# A nanobody at the helix and strands of a 7-cyano-7-deazaguanine reductase

How can a binder cover oily side chains when charged ones sit right beside them? Burying nonpolar surface is favorable, but burying a charge without a partner is costly. This site on NADPH-dependent 7-cyano-7-deazaguanine reductase, from a PVC group bacterium, presents both kinds of chemistry to a 118-residue nanobody.

Target sequence: MTDETKLTGLTLLKKGETRYPTSPDEAKLETFENANQGRNYWITFKTSEFTSLCPITGQPDFATITIEYIPNKICVESKSLKLYLFSFRQTGTFYEEIVNRIYTDLEKELQPKRLVVNGDFTARGGITSSVKIDSAEA

Starting nanobody: QVKLEESGGGLVQAGGSLRLSCAASGSTFGIVLMGWFRQAPGKEREFVADIYLETGITYYADSVKGRFTIYRDNYKNTVYLQMNSLKPEDTAVYYCNAFDLDLFRQYWGQGTQVTVSS

On the target, a helix carries Lys82, Leu83, Leu85, Phe86 and Arg89. Nearby loops supply Arg19, Tyr20, Glu49 and Gln90, and strands supply Thr47, Gln59, Pro60 and Phe62. Numbering runs sequentially along each chain, without an antibody scheme.

All structures and binding outcomes here are computed, and none has been checked by experiment. Each step makes substitutions in the nanobody and is compared with the baseline, the best design so far.

## CDR1 and CDR3 around the target helix

What does G30S do in CDR1? Predicted binding is about the same, and the baseline stays. Neither glycine nor serine makes a steady contact with the target, so the added hydroxyl apparently has nothing to act on.

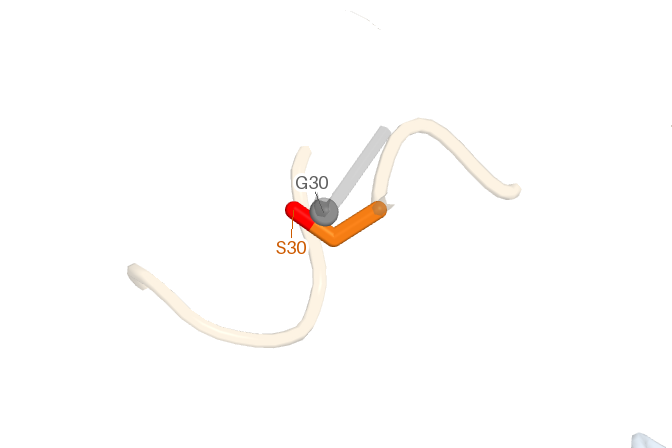
G30S, with no target residue near enough to draw; close-ups show the old side chain in gray, the new one in orange and target residues in blue. Dashes in these pictures mark polar contacts in a single prediction; the description keeps to bonds found in a majority of the models.

How does F99L fare in CDR3? The design is predicted to bind much worse and is dropped. Phe99 rests against the target's Phe86, whereas the leucine variant has no reliable pose. Leucine is also hydrophobic, which suggests that the size or flat face of the ring matters.

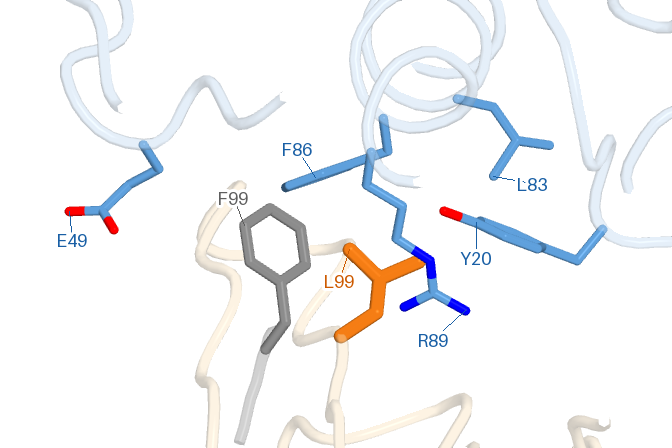
F99L among the target's Tyr20, Glu49, Leu83, Phe86 and Arg89.

What follows from pairing F29E with L33I in CDR1? Predicted binding is stronger, and both substitutions enter the baseline. Position 29 has no steady target contact before or after, and Ile33 lies against the target's Phe86 and Arg89 just as leucine does. The contacts do not explain the gain, and neither substitution can be credited alone.

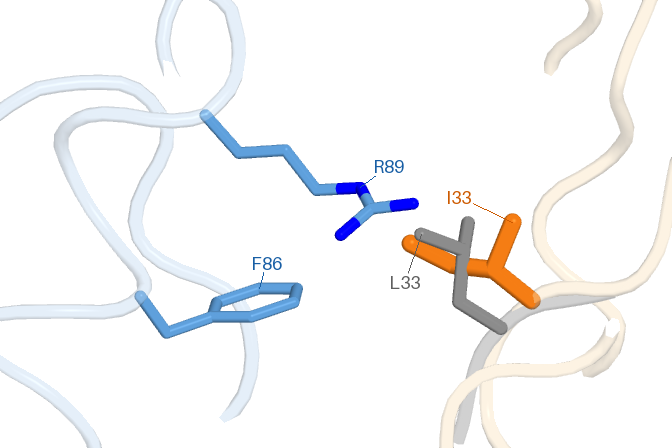
L33I beside the target's Phe86 and Arg89.

What happens when CDR3 takes L101V and D102Q? This pair is predicted to bind much worse and is discarded. Leu101 touches the target's Tyr20, Leu83 and Phe86, but the shorter valine misses Leu83. Asp102's backbone hydrogen bond to the target's Lys82 also disappears, with Gln102 leaning on the target's Leu13 instead. Either loss could loosen the loop's hold on the helix.

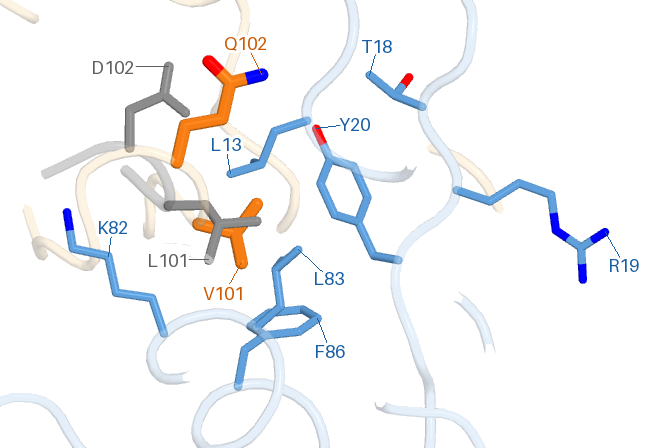
L101V and D102Q near the target's Leu13, Tyr20, Lys82, Leu83 and Phe86.

## The loops facing Tyr20, Phe86 and Gln90

What is the effect of Y52F in CDR2? Predicted binding is weaker, so tyrosine stays. Tyr52 packs against the target's Phe86 and hydrogen-bonds to its Gln90. Phenylalanine, lacking the hydroxyl, loses that bond and touches Tyr20 and Phe86.

The change also spreads: the nanobody's Phe37 and Phe47 lose contacts with the target's Gln59, Pro60 and Phe62, while its Asp50 and Asn97 gain hydrogen bonds to the target's Gln90 and Arg89. With so much shifting, the missing bond cannot simply be blamed.

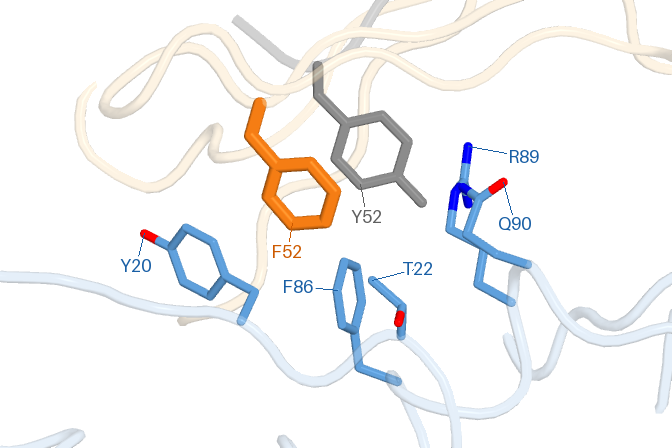
Y52F with the target's Tyr20, Thr22, Phe86, Arg89 and Gln90.

How does V32W affect CDR1? The design is predicted to bind worse and is set aside. Val32 sits against the target's Tyr20 and Phe86. Tryptophan keeps Tyr20 but trades Phe86 for Leu83, and the nanobody's Leu101 loses its own contact with Tyr20. The large ring probably intrudes on packing that CDR3 already provides.

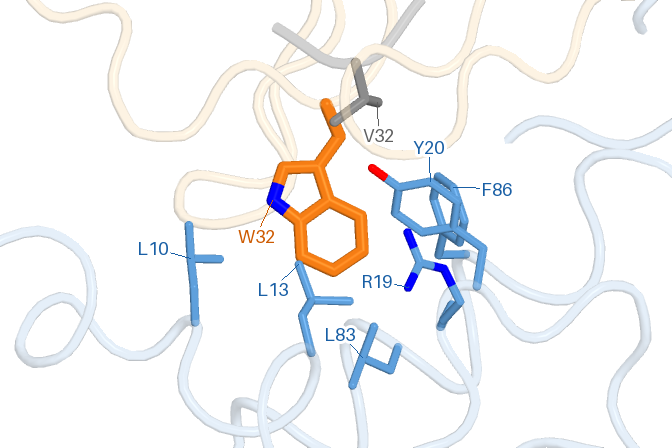
V32W near the target's Arg19, Tyr20, Leu83 and Phe86.

What comes of L101F together with F104L in CDR3? Predicted binding is much weaker, leaving the baseline in place. Leu101 normally covers the target's Tyr20, Leu83 and Phe86, while Phe104 reaches its Thr47, Glu49, Lys82, Leu85 and Phe86. With the side chains exchanged, no dependable pose emerges. The composition is identical, so shape at one or both positions seems to matter.

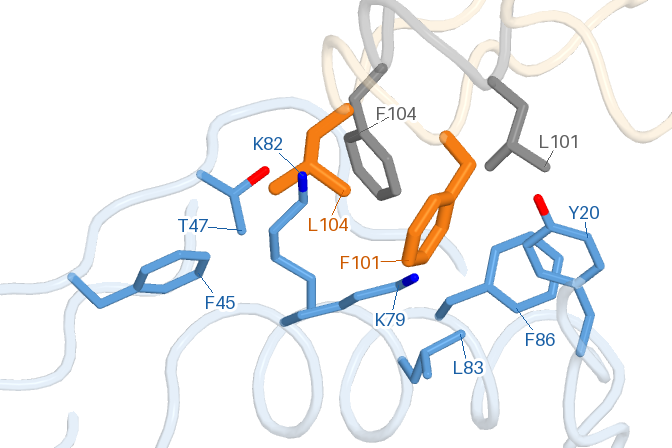
L101F and F104L near the target's Tyr20, Thr47, Lys82, Leu83 and Phe86.

What if Y52F is combined with Y59F in the CDR2 region? Predicted binding is essentially unchanged, and the pair is not adopted. Phe52 again loses the bond to the target's Gln90, now touching Tyr20, Thr22 and Phe86. Phe59 keeps tyrosine's packing against Gln90 and adds Thr22.

The same framework contacts are lost as with Y52F alone, but the nanobody's Gln106 gains a hydrogen bond to the target's Arg89. Y59F appears to offset the cost of Y52F, perhaps through these added contacts.

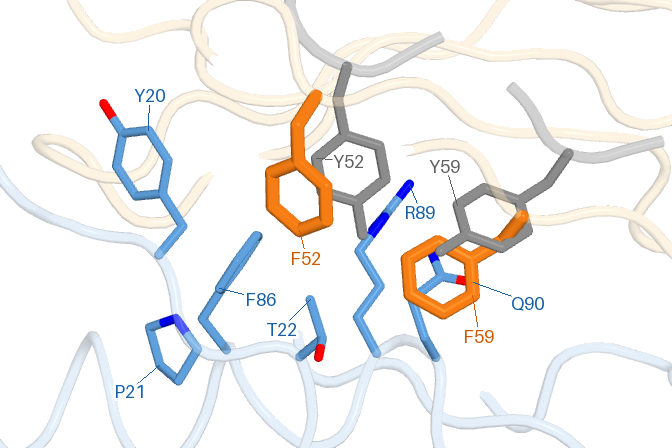
Y52F and Y59F beside the target's Tyr20, Thr22, Phe86 and Gln90.

Where does Y52E lead? This variant is predicted to bind worse and is not kept. Glutamate gives up tyrosine's contacts with the target's Phe86 and Gln90 for a hydrogen bond to Thr18 and a salt bridge with Arg89. The nanobody's Glu54 and Ile57 settle against the target's loop from Glu17 to Arg19, while its Ile33 leaves Arg89. A new salt bridge apparently need not pay for a rearranged interface.

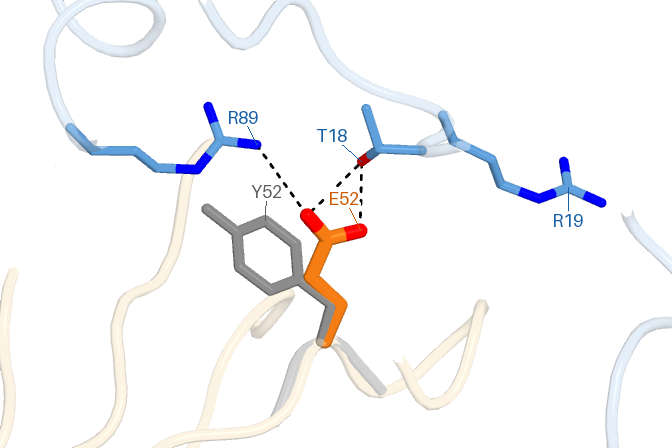
Y52E with the target's Thr18, Arg19 and Arg89, the old binder laid onto the new pose.

And how does Y52H compare? Predicted binding is weaker, so Tyr52 remains. Histidine touches only the target's Tyr20, retaining neither the Phe86 packing nor the Gln90 bond. The smaller, more polar ring seems a poor substitute here.

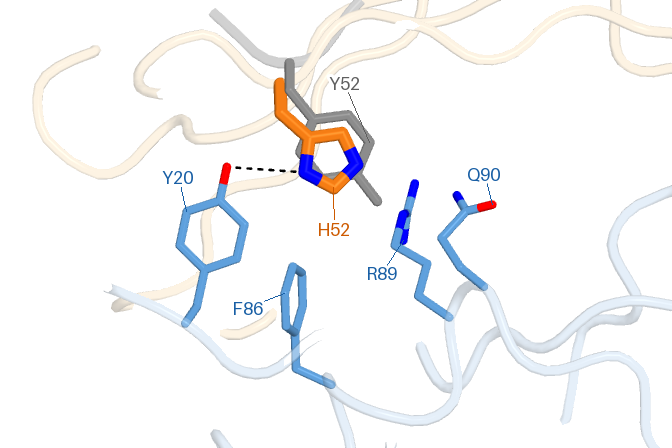
H52 replacing tyrosine (Y52H) near the target's Tyr20, Phe86, Arg89 and Gln90.

## CDR3 and CDR2 along the helix face

What results from F99Q with D102W in CDR3? The design is predicted to bind much worse and is dropped. In the baseline, Phe99 lies against the target's Phe86 and Arg89, and Asp102 makes its backbone bond to the target's Lys82. The variant cannot be placed with confidence. Losing the ring is a plausible cause, given F99L, but the bulky tryptophan may contribute.

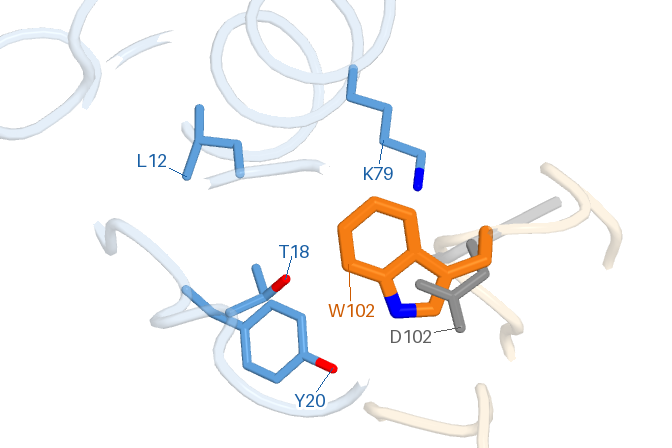
D102W near the target's Leu12, Thr18, Tyr20 and Lys79.

What does F99L do now that the baseline carries Glu29 and Ile33? Predicted binding is again much weaker, and Phe99 stays. Replacing the ring that meets the target's Phe86 and Arg89 once more leaves no reliable pose. The preference for phenylalanine over leucine holds with either version of CDR1.

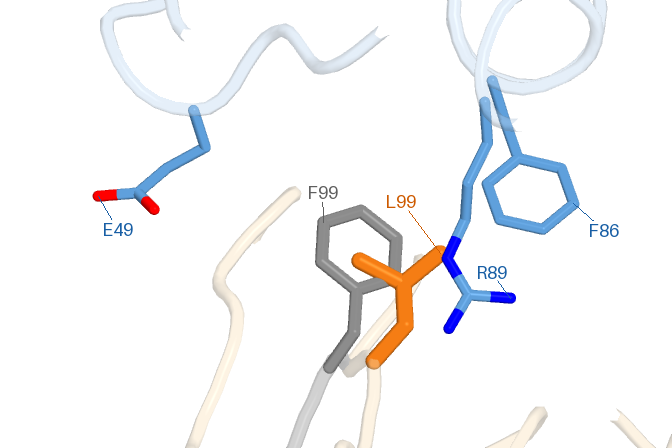
F99L beside the target's Glu49, Phe86 and Arg89.

How does F104V fare on its own in CDR3? It is predicted to bind much worse and is discarded. Phe104 spans from the target's Thr47 and Glu49 to Lys82, Leu85 and Phe86 on the helix, and the valine variant yields no trustworthy pose. Valine is probably too short to bridge these surfaces. This single substitution shows that the prediction depends on position 104 itself.

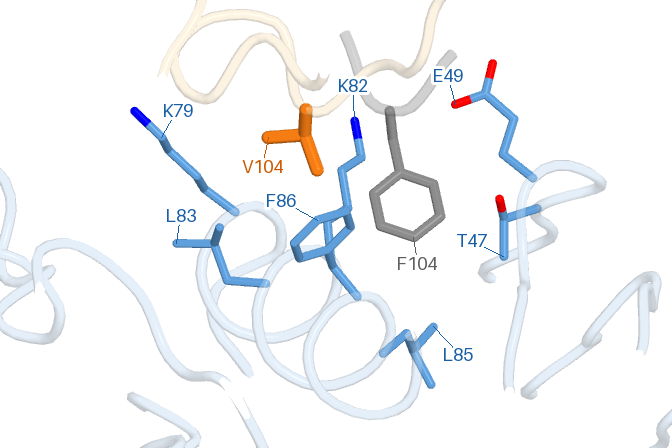
F104V among the target's Thr47, Glu49, Lys82, Leu85 and Phe86.

What do Y52A and Y59L do to the CDR2 region? Predicted binding is weaker, and both tyrosines stay. Ala52 makes no steady target contact, while Leu59 leaves the target's Gln90 and only grazes its Leu53. Together they likely remove too much contact surface, though their separate shares are unknown.

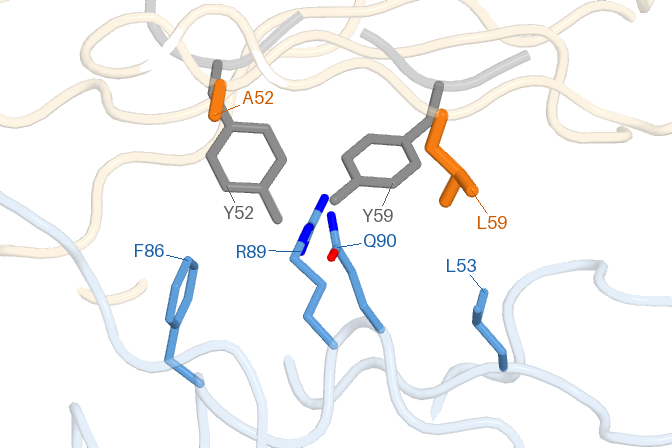
Y52A and Y59L near the target's Leu53, Phe86, Arg89 and Gln90.

## Polar surfaces at Glu49 and Arg89

What changes with Q106K in CDR3? The design is predicted to bind better and becomes the baseline. Gln106 has a backbone hydrogen bond to the target's Glu49 and a hydrogen bond to its Thr51, whereas lysine simply packs against Glu49. The opposite charges may help, although no salt bridge appears between them.

Elsewhere, the nanobody's Asp50 gains a salt bridge with the target's Arg89, and its Glu29 a backbone hydrogen bond to the target's Arg19. Framework contacts shift, and Tyr52 leaves the target's Phe86. The benefit may come from this wider reseating.

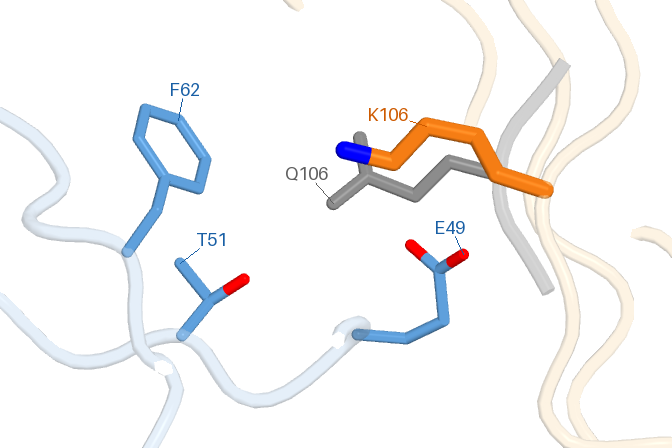
Q106K with the target's Glu49, Thr51 and Phe62.

What is the consequence of L101D in CDR3? Predicted binding is much weaker, so leucine is retained. Leu101 nestles against the target's Tyr20, Leu83 and Phe86, and aspartate leaves the complex without a credible pose. A carboxylate would probably have to shed water to enter this nonpolar patch, with little in return.

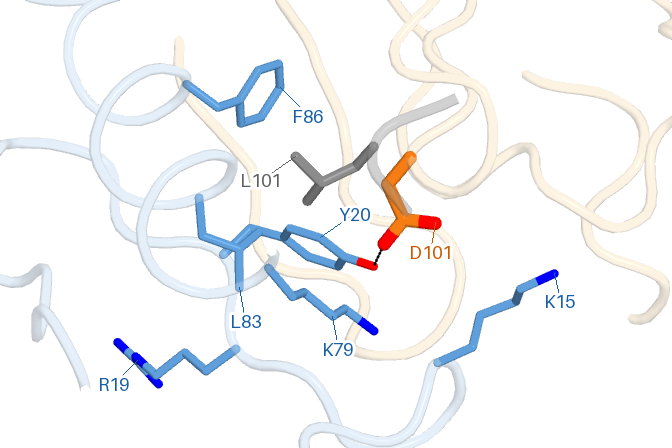
L101D near the target's Arg19, Tyr20, Lys79, Leu83 and Phe86.

How does Y52L play out in CDR2, with Lys106 in place? The design is predicted to bind better and takes over as the baseline. Tyr52 by now hydrogen-bonds to the target's Arg89 and packs against Arg89 and Gln90. Leucine touches only Gln90, while the nanobody's Tyr59 gains contact with Arg89 and its Phe99 loses one with the target's Glu49.

A compact nonpolar side chain may leave its neighbors more room around Arg89. Neither a ring nor a hydroxyl is required here, though the other substitutions at position 52 were tested before Q106K, so the comparison is imperfect.

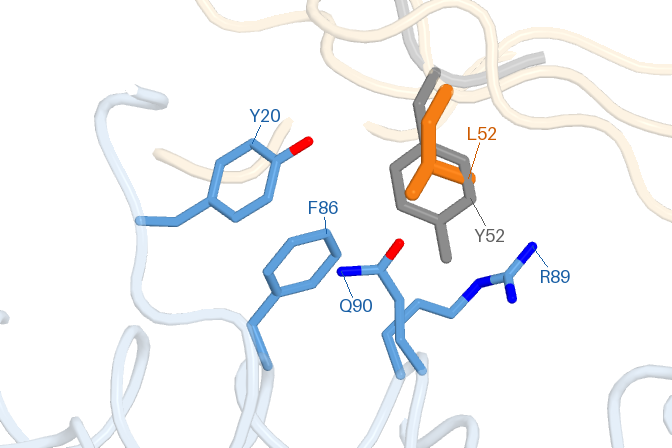
Y52L beside the target's Tyr20, Phe86, Arg89 and Gln90.

## What this target wants from a binder

The best design carries F29E, L33I, Y52L and Q106K. It is predicted to bind much better than the starting nanobody, with a confidently modelled interface.

Final nanobody: QVKLEESGGGLVQAGGSLRLSCAASGSTEGIVIMGWFRQAPGKEREFVADILLETGITYYADSVKGRFTIYRDNYKNTVYLQMNSLKPEDTAVYYCNAFDLDLFRKYWGQGTQVTVSS

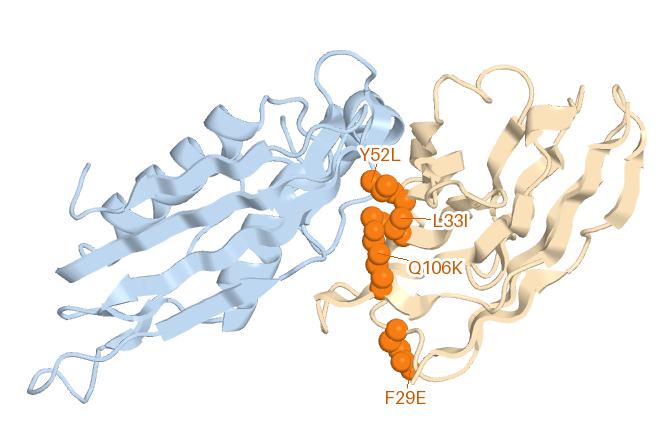
The whole final complex, with the target pale blue, the nanobody pale orange and side chains that differ from the start as orange spheres.

The predictions favor a closely fitted hydrophobic cluster around the target's Phe86. CDR3 supplies the most sensitive positions: phenylalanine at 99, leucine at 101 against the target's Tyr20 and Leu83, and phenylalanine at 104 reaching from the helix to Thr47 and Glu49. The nanobody's compact Val32 and Ile33 complete the cluster. Its Asp102 adds a backbone bond to the target's Lys82, but was never changed alone.

Around this core, the predictions favor Lys106 by the target's Glu49 and, in that setting, Leu52 by its Gln90. The nanobody's Asp50 and Glu54 pair with the target's Arg89 and Arg19, and its Phe37, Phe47 and Tyr59 together cover the target's Pro60 and Phe62.

The predictions argue against shrinking nanobody positions 99 or 104, putting a negative charge at 101, crowding 32 with tryptophan, or placing glutamate or histidine at 52. They also caution against judging a substitution by its polar bonds alone, since both Q106K and Y52L give up hydrogen bonds and still strengthen predicted binding.